# Nanobody mutations at the surface of a Thiothrix peptidylprolyl isomerase

The nanobody covers a patch of a Thiothrix peptidylprolyl isomerase where strands rich in hydrophobic side chains meet loops carrying charged groups and exposed backbone. All structures and effects here come from computational prediction, not measurement, and may not reflect real binding.

Target sequence: MTASPEKVAAGKVVQFTYRIADRHGEIMEQVDLPLSMVFMRHNRLYDVVEKALVGCRVGDEVSVDVPAVDGAWGEADADLILVQDIEHVPPPYRKIGAEAQFQSENGEIKTFRVTSVTEDSVTLDGNHPFAGQTMTFHVKVIAIRDASKDELLHGIESGAPTDFGNTTIH

Starting nanobody: QVQLVESGGGLVQSGDSLRLSCTASGRSLSYFDVGWYRQAPGKRRELVADIGRGGGTGYADSVKGRFTISRDNTKDTVYLQMNSLKPEDTAVYYCNAFVLFGGLNYWGKGTQVTVSS

Modelled complex:
Amino acid sequence: MTASPEKVAAGKVVQFTYRIADRHGEIMEQVDLPLSMVFMRHNRLYDVVEKALVGCRVGDEVSVDVPAVDGAWGEADADLILVQDIEHVPPPYRKIGAEAQFQSENGEIKTFRVTSVTEDSVTLDGNHPFAGQTMTFHVKVIAIRDASKDELLHGIESGAPTDFGNTTIH
Amino acid sequence: QVQLVESGGGLVQSGDSLRLSCTASGRSLSYFDVGWYRQAPGKRRELVADIGRGGGTGYADSVKGRFTISRDNTKDTVYLQMNSLKPEDTAVYYCNAFVLFGGLNYWGKGTQVTVSS
């Protein structure tokens, strides 16, 4: 059973795993190797996810919907959806999942993914995969401890060992 | 989509100050943690300072006490005030807007800072 006095709050180091599902329940992103963060410090979670985690204990899991308006991914940009006549598309790019890079006048390079191929057309989409969607965040609390003074000031760098009483893995 | 533009770099003398700005367009910086990174020739890009959406800040040991990061969400701008500059601070400075979930990670093109002895 979880330890009763340790709860997710500001000033804690929280170790967690997560899955992110789209509107159809398909898992779009999953992290099974636990990540650590100083809660409400570095690598800040979305507000609704942070609020749902406050007061959670080890072993708790929260599920939270984050609509596009509240997510950093935002709405789909229709200007990033290109429908091309198939005769103008080179054969390697006439396949769903193919990626094409386009260079603007300013030298910017943008990756577009083929999302549809018909007899007459190829649709390319330059939006982030989450664009325009409400995504469901499933977050499981793995461990909680007080942050040290140094961790409060500097955060926890990705990949650095954290002291939860564990033997250092690397 | 988010586009980040850094400004304020330049050539200065050791001991001088500079203020870098990172301005966003497309999506408000209020949705992101923002970091300043730097890369000297032949070295890996390294985190210099970051600032969370709630205003919490962090600094690399090499710049603590000399650099201050701040944000003004009304201008969609994050600042790096660099005081007591040293030749070792010479690098291209990059702005990064990041959020853990979704792999949303945007970089500016960088601004050169050169500190002469």
């Amino acid at each position: 059973m979880t330890a009763s006095p340790e709860k997710v709050a500001a000033g804690k180091v929280v170790q967690f795993t997560y899955r992110i599902a789209d509107r159809h329940g398909e898992i779009m992103e999953q992290v099974d190797l636990p990540l650590s963060m100083v809660f409400m410090r570095h690598n800040r979670l979305y507000d609704v996810v942070e609020k749902a985690l406050v007061g959670c204990r080890v072993g708790d899991e929260v599920s939270v919907d984050v609509p596009a308006v509240d997510g950093a991914w935002g709405e789909a940009d229709a200007d990033l959806i290109l429908v091309q006549d198939i005769e103008h598309v080179p054969p390697p790019y006439r396949k769903i999942g193919a990626e094409a890079q386009f260079q603007s006048e300013n030298g910017e390079i943008k990756t577009f993914r083929v999302t549809s191929v018909t007899e007459d057309s190829v649709t390319l989409d330059g939006n982030h995969p989450f664009a325009g969607q409400t995504m469901t965040f499933h977050v499981k609390v793995i461990a909680i401890r007080d942050a040290s003074k140094d961790e409060l000031l500097h955060g926890i760098e990705s990949g650095a060992p954290t002291d939860f009483g564990n033997t250092t893995i690397h | 989509q988010v586009q980040l533009v850094e400004s304020g770099g330049g050539l200065v003398q050791s001991g001088d100050s500079l203020r870098l700005s990172c301005t966003a367009s497309g999506r408000s910086l209020s949705y992101f943690d923002v970091g300043w990174y730097r890369q000297a020739p032949g070295k890996r890009r390294e985190l210099v300072a970051d600032i969370g959406r709630g205003g919490g800040t962090g600094y690399a040991d090499s710049v603590k006490g000399r650099f201050t990061i701040s944000r003004d969400n009304t201008k969609d701008t994050v600042y790096l005030q660099m005081n007591s500059l040293k030749p070792e601070d010479t690098a291209v400075y990059y702005c990064n807007a990041f959020v853990l979930f979704g792999g949303l990670n945007y970089w500016g093109k960088g601004t050169q800072v050169t500190v002469s002895s």

Numbering runs sequentially along each chain and follows no antibody scheme. At the start, the binder's CDR1 lies mainly against target residues A68 to A72, CDR2 reaches target R41 and D47, and CDR3 covers a hydrophobic area around target Y18, L35 and Y46. Each variant is built on and compared with the template, the best design so far.

## F32L

Relative to the template, F32L is predicted to make the nanobody a poorer binder. F32, in CDR1, rests against target A72, whereas the leucine variant cannot be placed reliably on the target. Leucine keeps the hydrophobic character, so the ring's shape may matter.

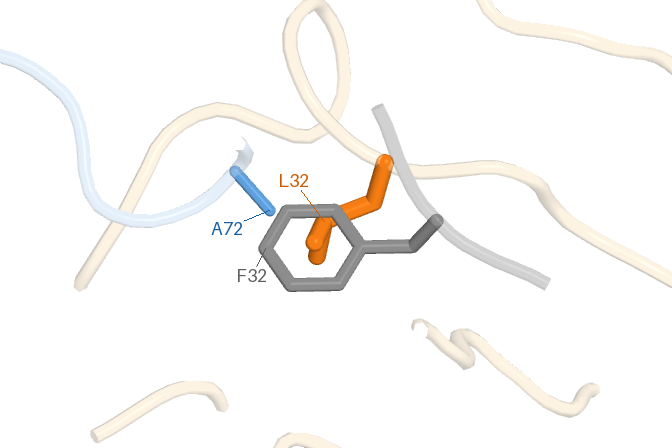
F32L near target A72, with the old side chain in gray, the new one in orange and target residues in blue. Here and below, any dashes link polar atoms that lie close in one sampled model; the discussion ignores those that don't recur across predictions.

## G102R

In the calculations, G102R weakens binding. The backbone of G102, in CDR3, hydrogen bonds to target E29 and H128. Arginine might seem a good partner for that glutamate, but no dependable binding geometry emerges, perhaps because a side chain crowds the backbone's approach.

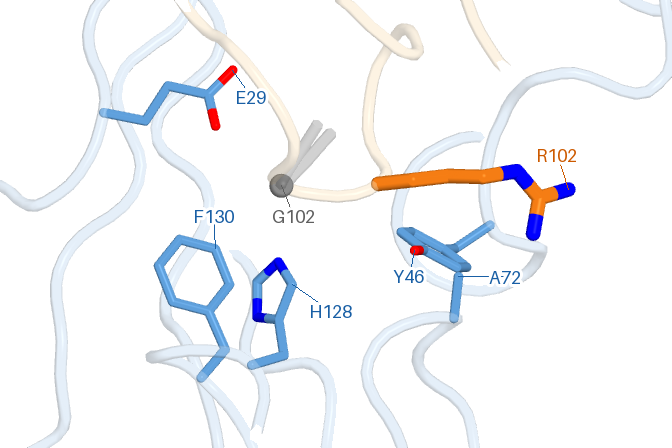
G102R among target E29, Y46, H128 and F130.

## T57S+G102L

The predicted change in binding for T57S+G102L is a decrease. In the template, T57 of CDR2 makes a backbone hydrogen bond to target R41, and G102 bonds to target E29 and H128. The variant's placement is uncertain. Crowding at binder position 102 is again plausible, but the two mutations cannot be separated.

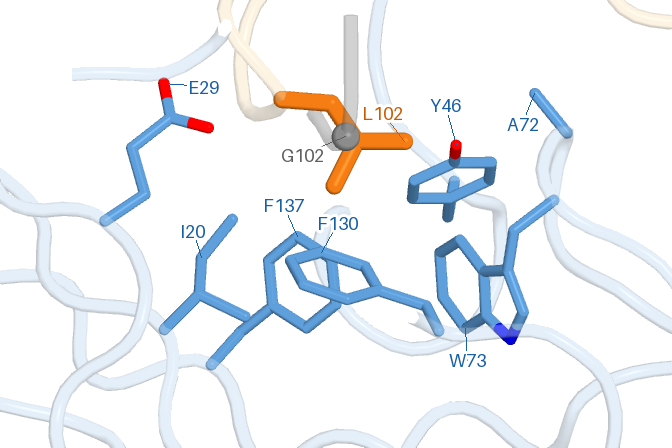
G102L with target I20, E29, Y46, W73 and F130.

## Y31F

With Y31F, the modelled complex seems more tightly bound. Y31, in CDR1, hydrogen bonds to the backbone of target V69 and lies against D70 and A72. Phenylalanine gives up that bond but covers target D70, G71 and A72. Close ring packing apparently serves this stretch better than a hydroxyl, which is costly to strip of water. Y31F joins the template.

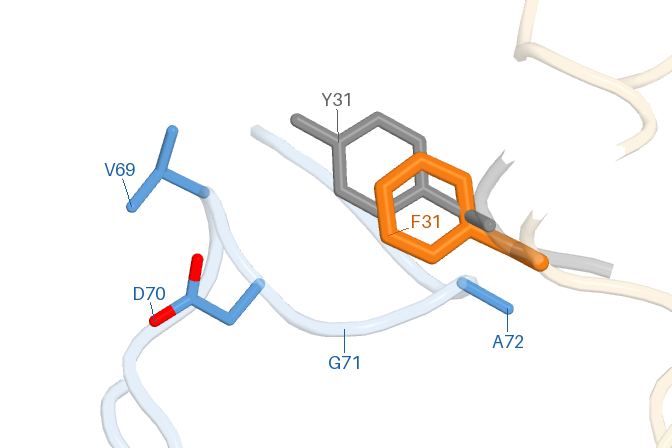
Y31F beside target V69, D70, G71 and A72.

## F101G

Predicted binding under F101G is impaired. The ring of F101, in CDR3, sits among target Y18, I20, L45, Y46 and F137. Without it, the nanobody finds no reliable position, suggesting that this template depends on those hydrophobic contacts to settle. F101 stays.

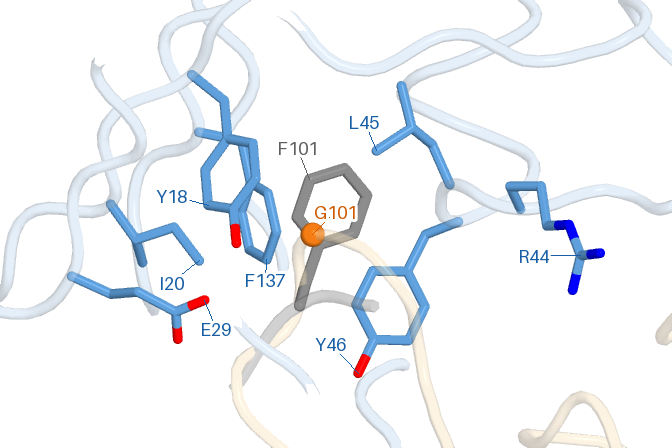
F101G with target Y18, I20, L45, Y46 and F137.

## F32S+F101A

F32S+F101A is expected to make a far poorer binder than the template. It removes both the CDR1 ring on target A72 and the CDR3 ring in the hydrophobic pocket, and no trustworthy complex results. Both losses may contribute, in unknown shares.

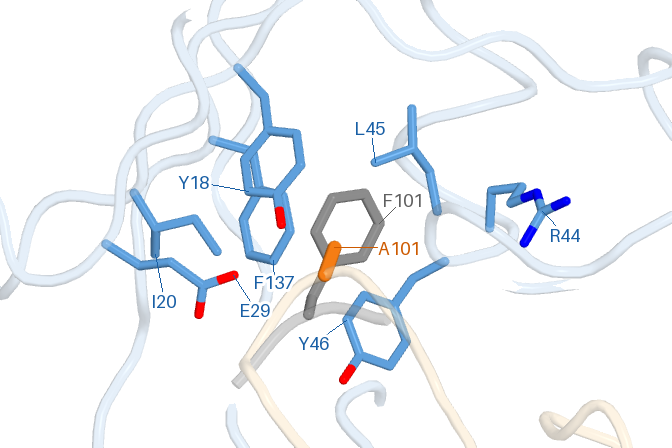
F101A with target Y18, I20, L45, Y46 and F137.

## G54N+G56D

The calculations predict that G54N+G56D strengthens binding. The two CDR2 glycines only graze the target loop around R41 and H42. N54 now lies against target H42 and N43, while D56 contacts H42 and hydrogen bonds to its backbone. Binder V99 also gains contact with target A72. Short polar side chains plausibly suit this polar loop, though the gain belongs to the pair. Both enter the template.

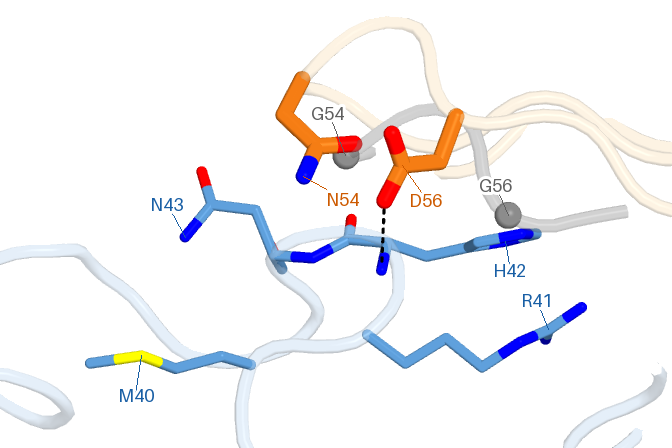
G54N+G56D beside target M40, R41, H42 and N43.

## R27Y

For R27Y, the computed change is a large decrease in binding. R27, in CDR1, hydrogen bonds to the backbone of target A68, V69, G71 and A72. Tyrosine keeps only the bond to G71 and leans on target A72, W73 and G74. Binder L100 also loses target Y18. A ring probably cannot replace arginine's ability to donate hydrogen bonds to several carbonyls at once.

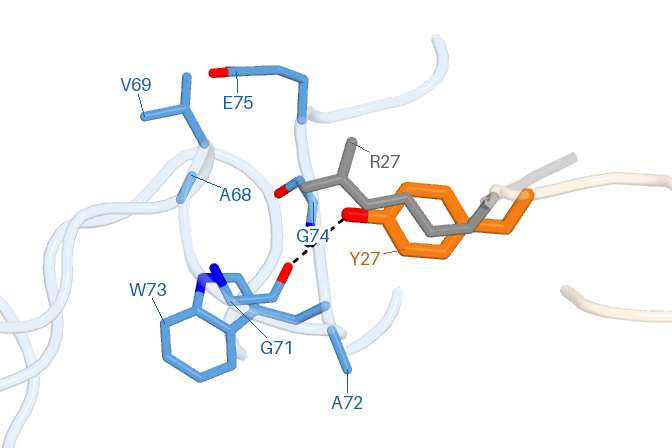
R27Y with target A68, V69 and G71 to G74.

## D33G

With D33G, the predicted complex seems more loosely bound. D33, in CDR1, forms a salt bridge with target R44, while glycine holds no lasting contact. Binder F98 picks up target R44 and binder R53 pairs with target D47, but CDR2 loses several contacts with target H42. The acid may help position the neighbouring loop as well as offsetting the arginine's charge.

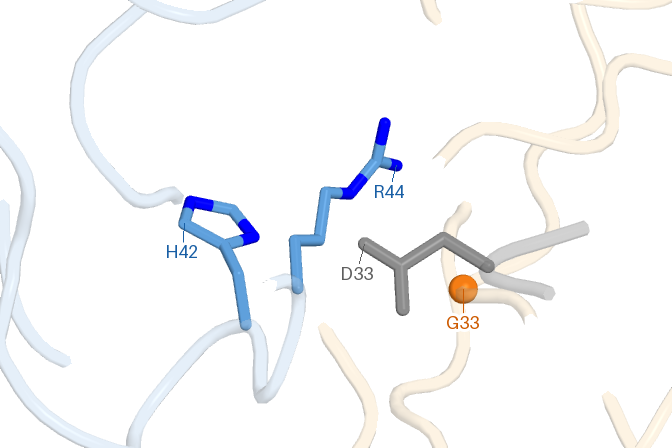
D33G near target H42 and R44.

## L104N

Modelled binding is impaired by L104N. L104, in CDR3, nestles against target A72, W73 and H128; asparagine retains only A72. Binder D56 also loses target H42, and contacts gained elsewhere do not compensate. A polar amide is probably a poor match for this largely nonpolar surface.

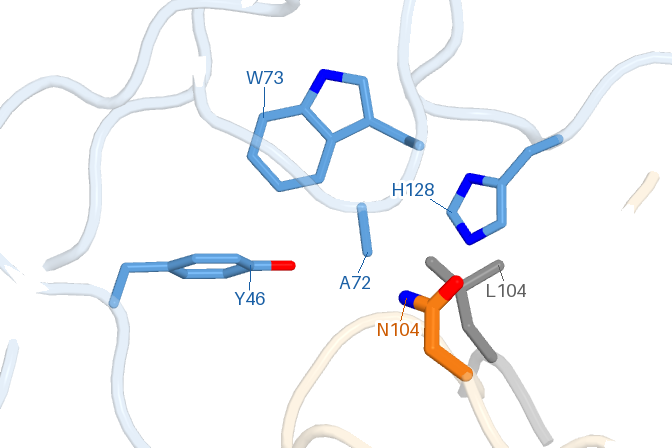
L104N with target Y46, A72, W73 and H128.

## G102A

Compared with the template, G102A gives a poorer predicted binder. Alanine adds contacts with target W73 and F130 and keeps the backbone bond to H128, but loses the one to E29. Binder L100 also leaves target Y18. Together with the arginine and leucine variants, this suggests that even a methyl group disturbs the fit here.

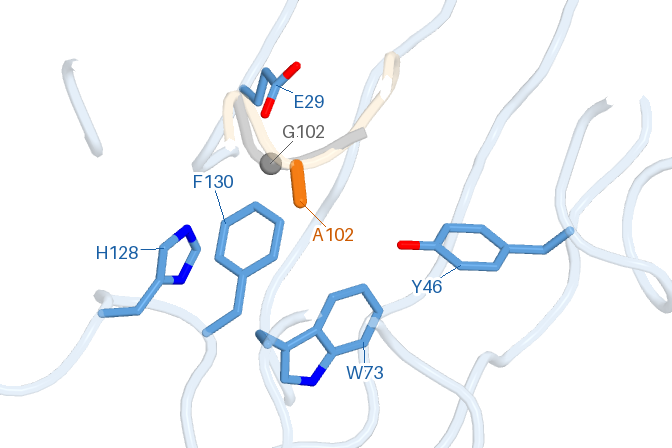
G102A among target E29, W73, H128 and F130.

## F32H

F32H is computed to weaken binding greatly. Histidine offers a smaller, more polar ring in place of the one touching target A72, and the complex becomes uncertain. That lone contact does not explain so large an effect. Since leucine also fares worse, F32 may help shape the binder's own loops.

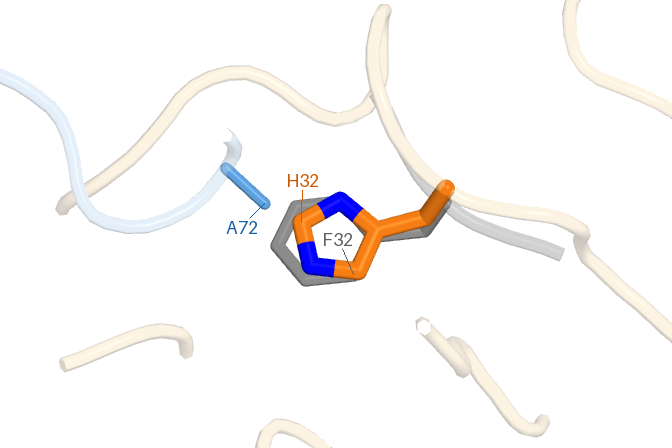
F32H near target A72.

## R27F

The expected change for R27F is a decrease in binding. Phenylalanine cannot reproduce arginine's hydrogen bonds to the target backbone around A68 to A72, and it makes no stable target contact. As with tyrosine, binder L100 loses target Y18. Both results point to a need for hydrogen bond donors, although the contacts do not explain why tyrosine costs more.

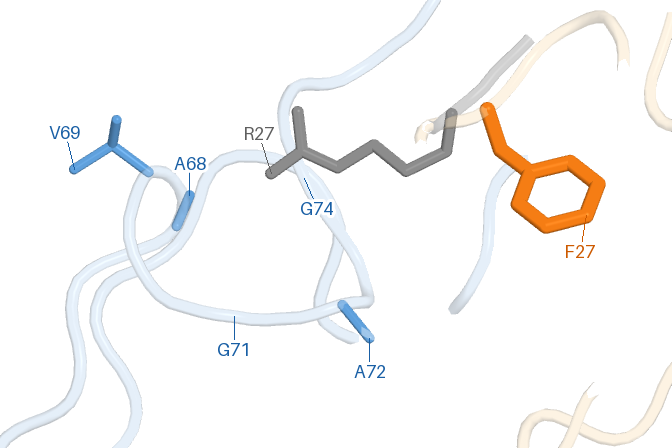
R27F with target A68, V69, G71, A72 and G74.

## L100N

With L100N, the complex appears more loosely bound in the model. L100, in CDR3, fits against target F16, Y18 and L35, whereas asparagine only brushes target Y18, E29, R44 and L45. Binder R53 gains a bond to the target R44 backbone, but R53 and D56 lose theirs to target H42. The hydrophobic strand surface appears to need a nonpolar partner.

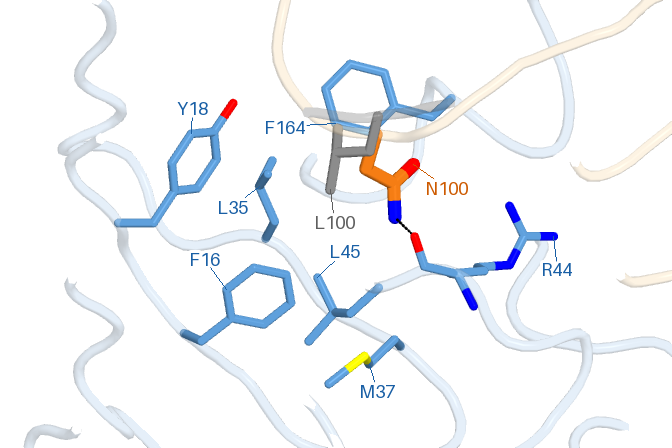
L100N with target F16, Y18, L35, R44 and L45.

## D56P+G58W

Under D56P+G58W, predicted binding is impaired. In CDR2, proline still touches target H42 but lacks aspartate's hydrogen bond. G58 has only a faint contact with target R41 and H42, and tryptophan merely skims target H154. The nanobody shifts, gaining contacts with target P161 and F164 while its N54 leaves target H42 and N43. Either mutation could drive this.

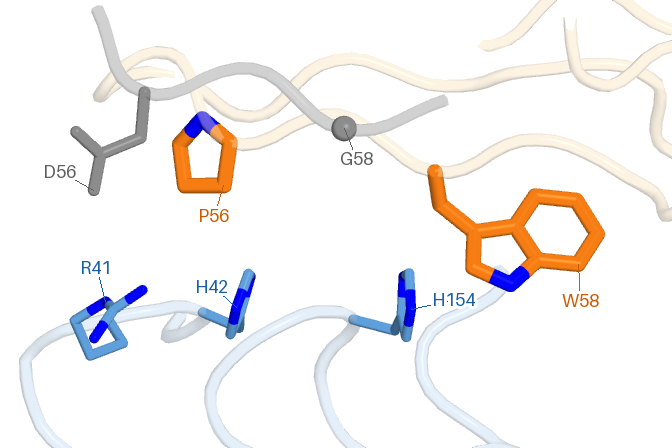
D56P+G58W with target R41, H42 and H154.

## D56A

Relative to the template, D56A is predicted to make a poorer binder. Alanine scarcely reaches target R41 and H42, and the side-chain bond to the H42 backbone disappears. Binder N54 gains a bond to target R41, but binder D50 loses its salt bridge with target R44. This single change suggests that D56 itself contributes in this template.

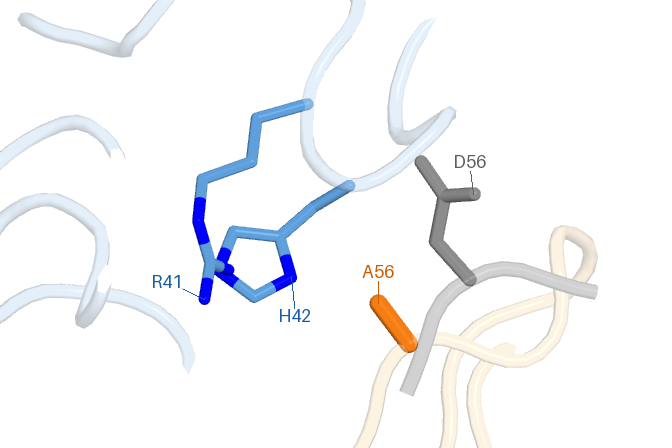
D56A beside target R41 and H42.

## F101G

On the current template, F101G is predicted to strengthen binding. The ring's contacts with target Y18, I20, L45, Y46 and F137 give way to a backbone hydrogen bond from G101 to target Y46. Binder L100 gains a backbone-to-backbone bond with target R44, and binder V99 contacts target Y46. Binder D50 switches its salt bridge from target R44 to R41, while binder R53 and N54 lose contacts with target H42.

Glycine seems to let the CDR3 backbone lie closer to the target. The same mutation fared worse earlier, when the template lacked only G54N+G56D, so those CDR2 changes may help the nanobody settle without the ring. F101G is carried forward.

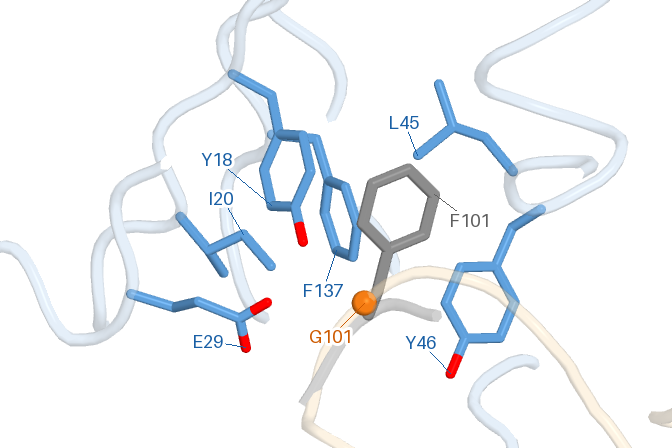
F101G with target Y18, I20, E29, L45, Y46 and F137.

## G101N

The computed change for G101N is a large decrease in binding. Asparagine contacts target I20, Y46 and F137 in place of glycine's backbone bond to Y46. Binder L100 loses its bond to target R44 and its contact with L45, and binder D50 loses target R41, although CDR2 gains contacts with target N43. The amide probably disrupts the close backbone fit without suiting the hydrophobic pocket as phenylalanine does. G101 stays.

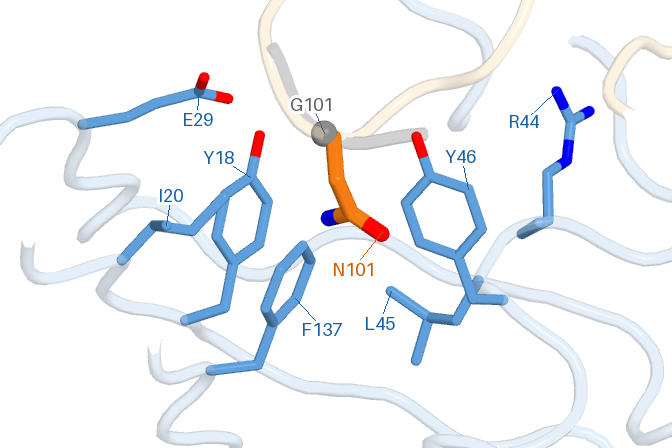
G101N among target I20, R44, L45, Y46 and F137.

## The resulting design

The best design carries Y31F+G54N+G56D+F101G. It is predicted to bind far better than the starting nanobody, with moderate confidence in the modelled interface.

Final nanobody: QVQLVESGGGLVQSGDSLRLSCTASGRSLSFFDVGWYRQAPGKRRELVADIGRNGDTGYADSVKGRFTISRDNTKDTVYLQMNSLKPEDTAVYYCNAFVLGGGLNYWGKGTQVTVSS

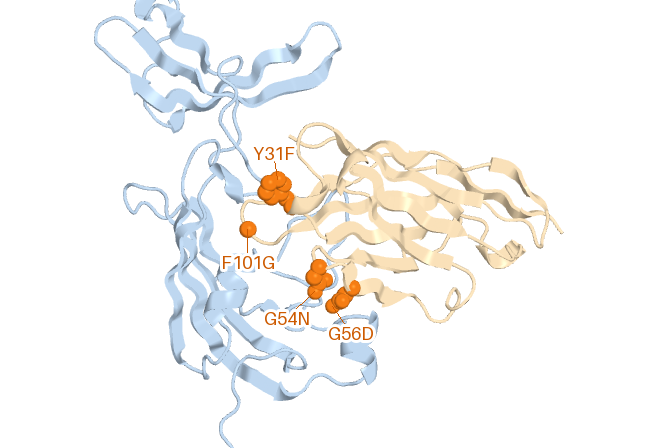
The whole final complex, with the target in pale blue, the binder in pale orange and side chains that differ from the start as orange spheres.

## What this target wants from a binder

In CDR3, the predictions favor hydrophobic side chains flanking a closely fitting backbone. Binder L100 covers target F16, Y18, L35 and L45, and binder L104 covers target A72, W73 and H128. Between them, G101 and G102 hydrogen bond through their backbones to target Y46, E29 and H128. Glycine at 101 is favored only with the CDR2 mutations present; without them, phenylalanine fares better.

In CDR1, the predictions favor arginine at 27 to bond with the target backbone around A68 to A72, and phenylalanines at 31 and 32 against the same stretch. In CDR2, binder D50 and R53 pair with target R41 and D47, though neither was mutated. Binder D33 and the N54 and D56 pair are also favored where tested, even though none makes a steady contact in the final model.

On this evidence, the binder should avoid aromatic rings at 27, replacements for F32, any side chain at 102, and asparagine at 100, 101 or 104. A mutation that loses on one template may still deserve another test once other parts of the interface change.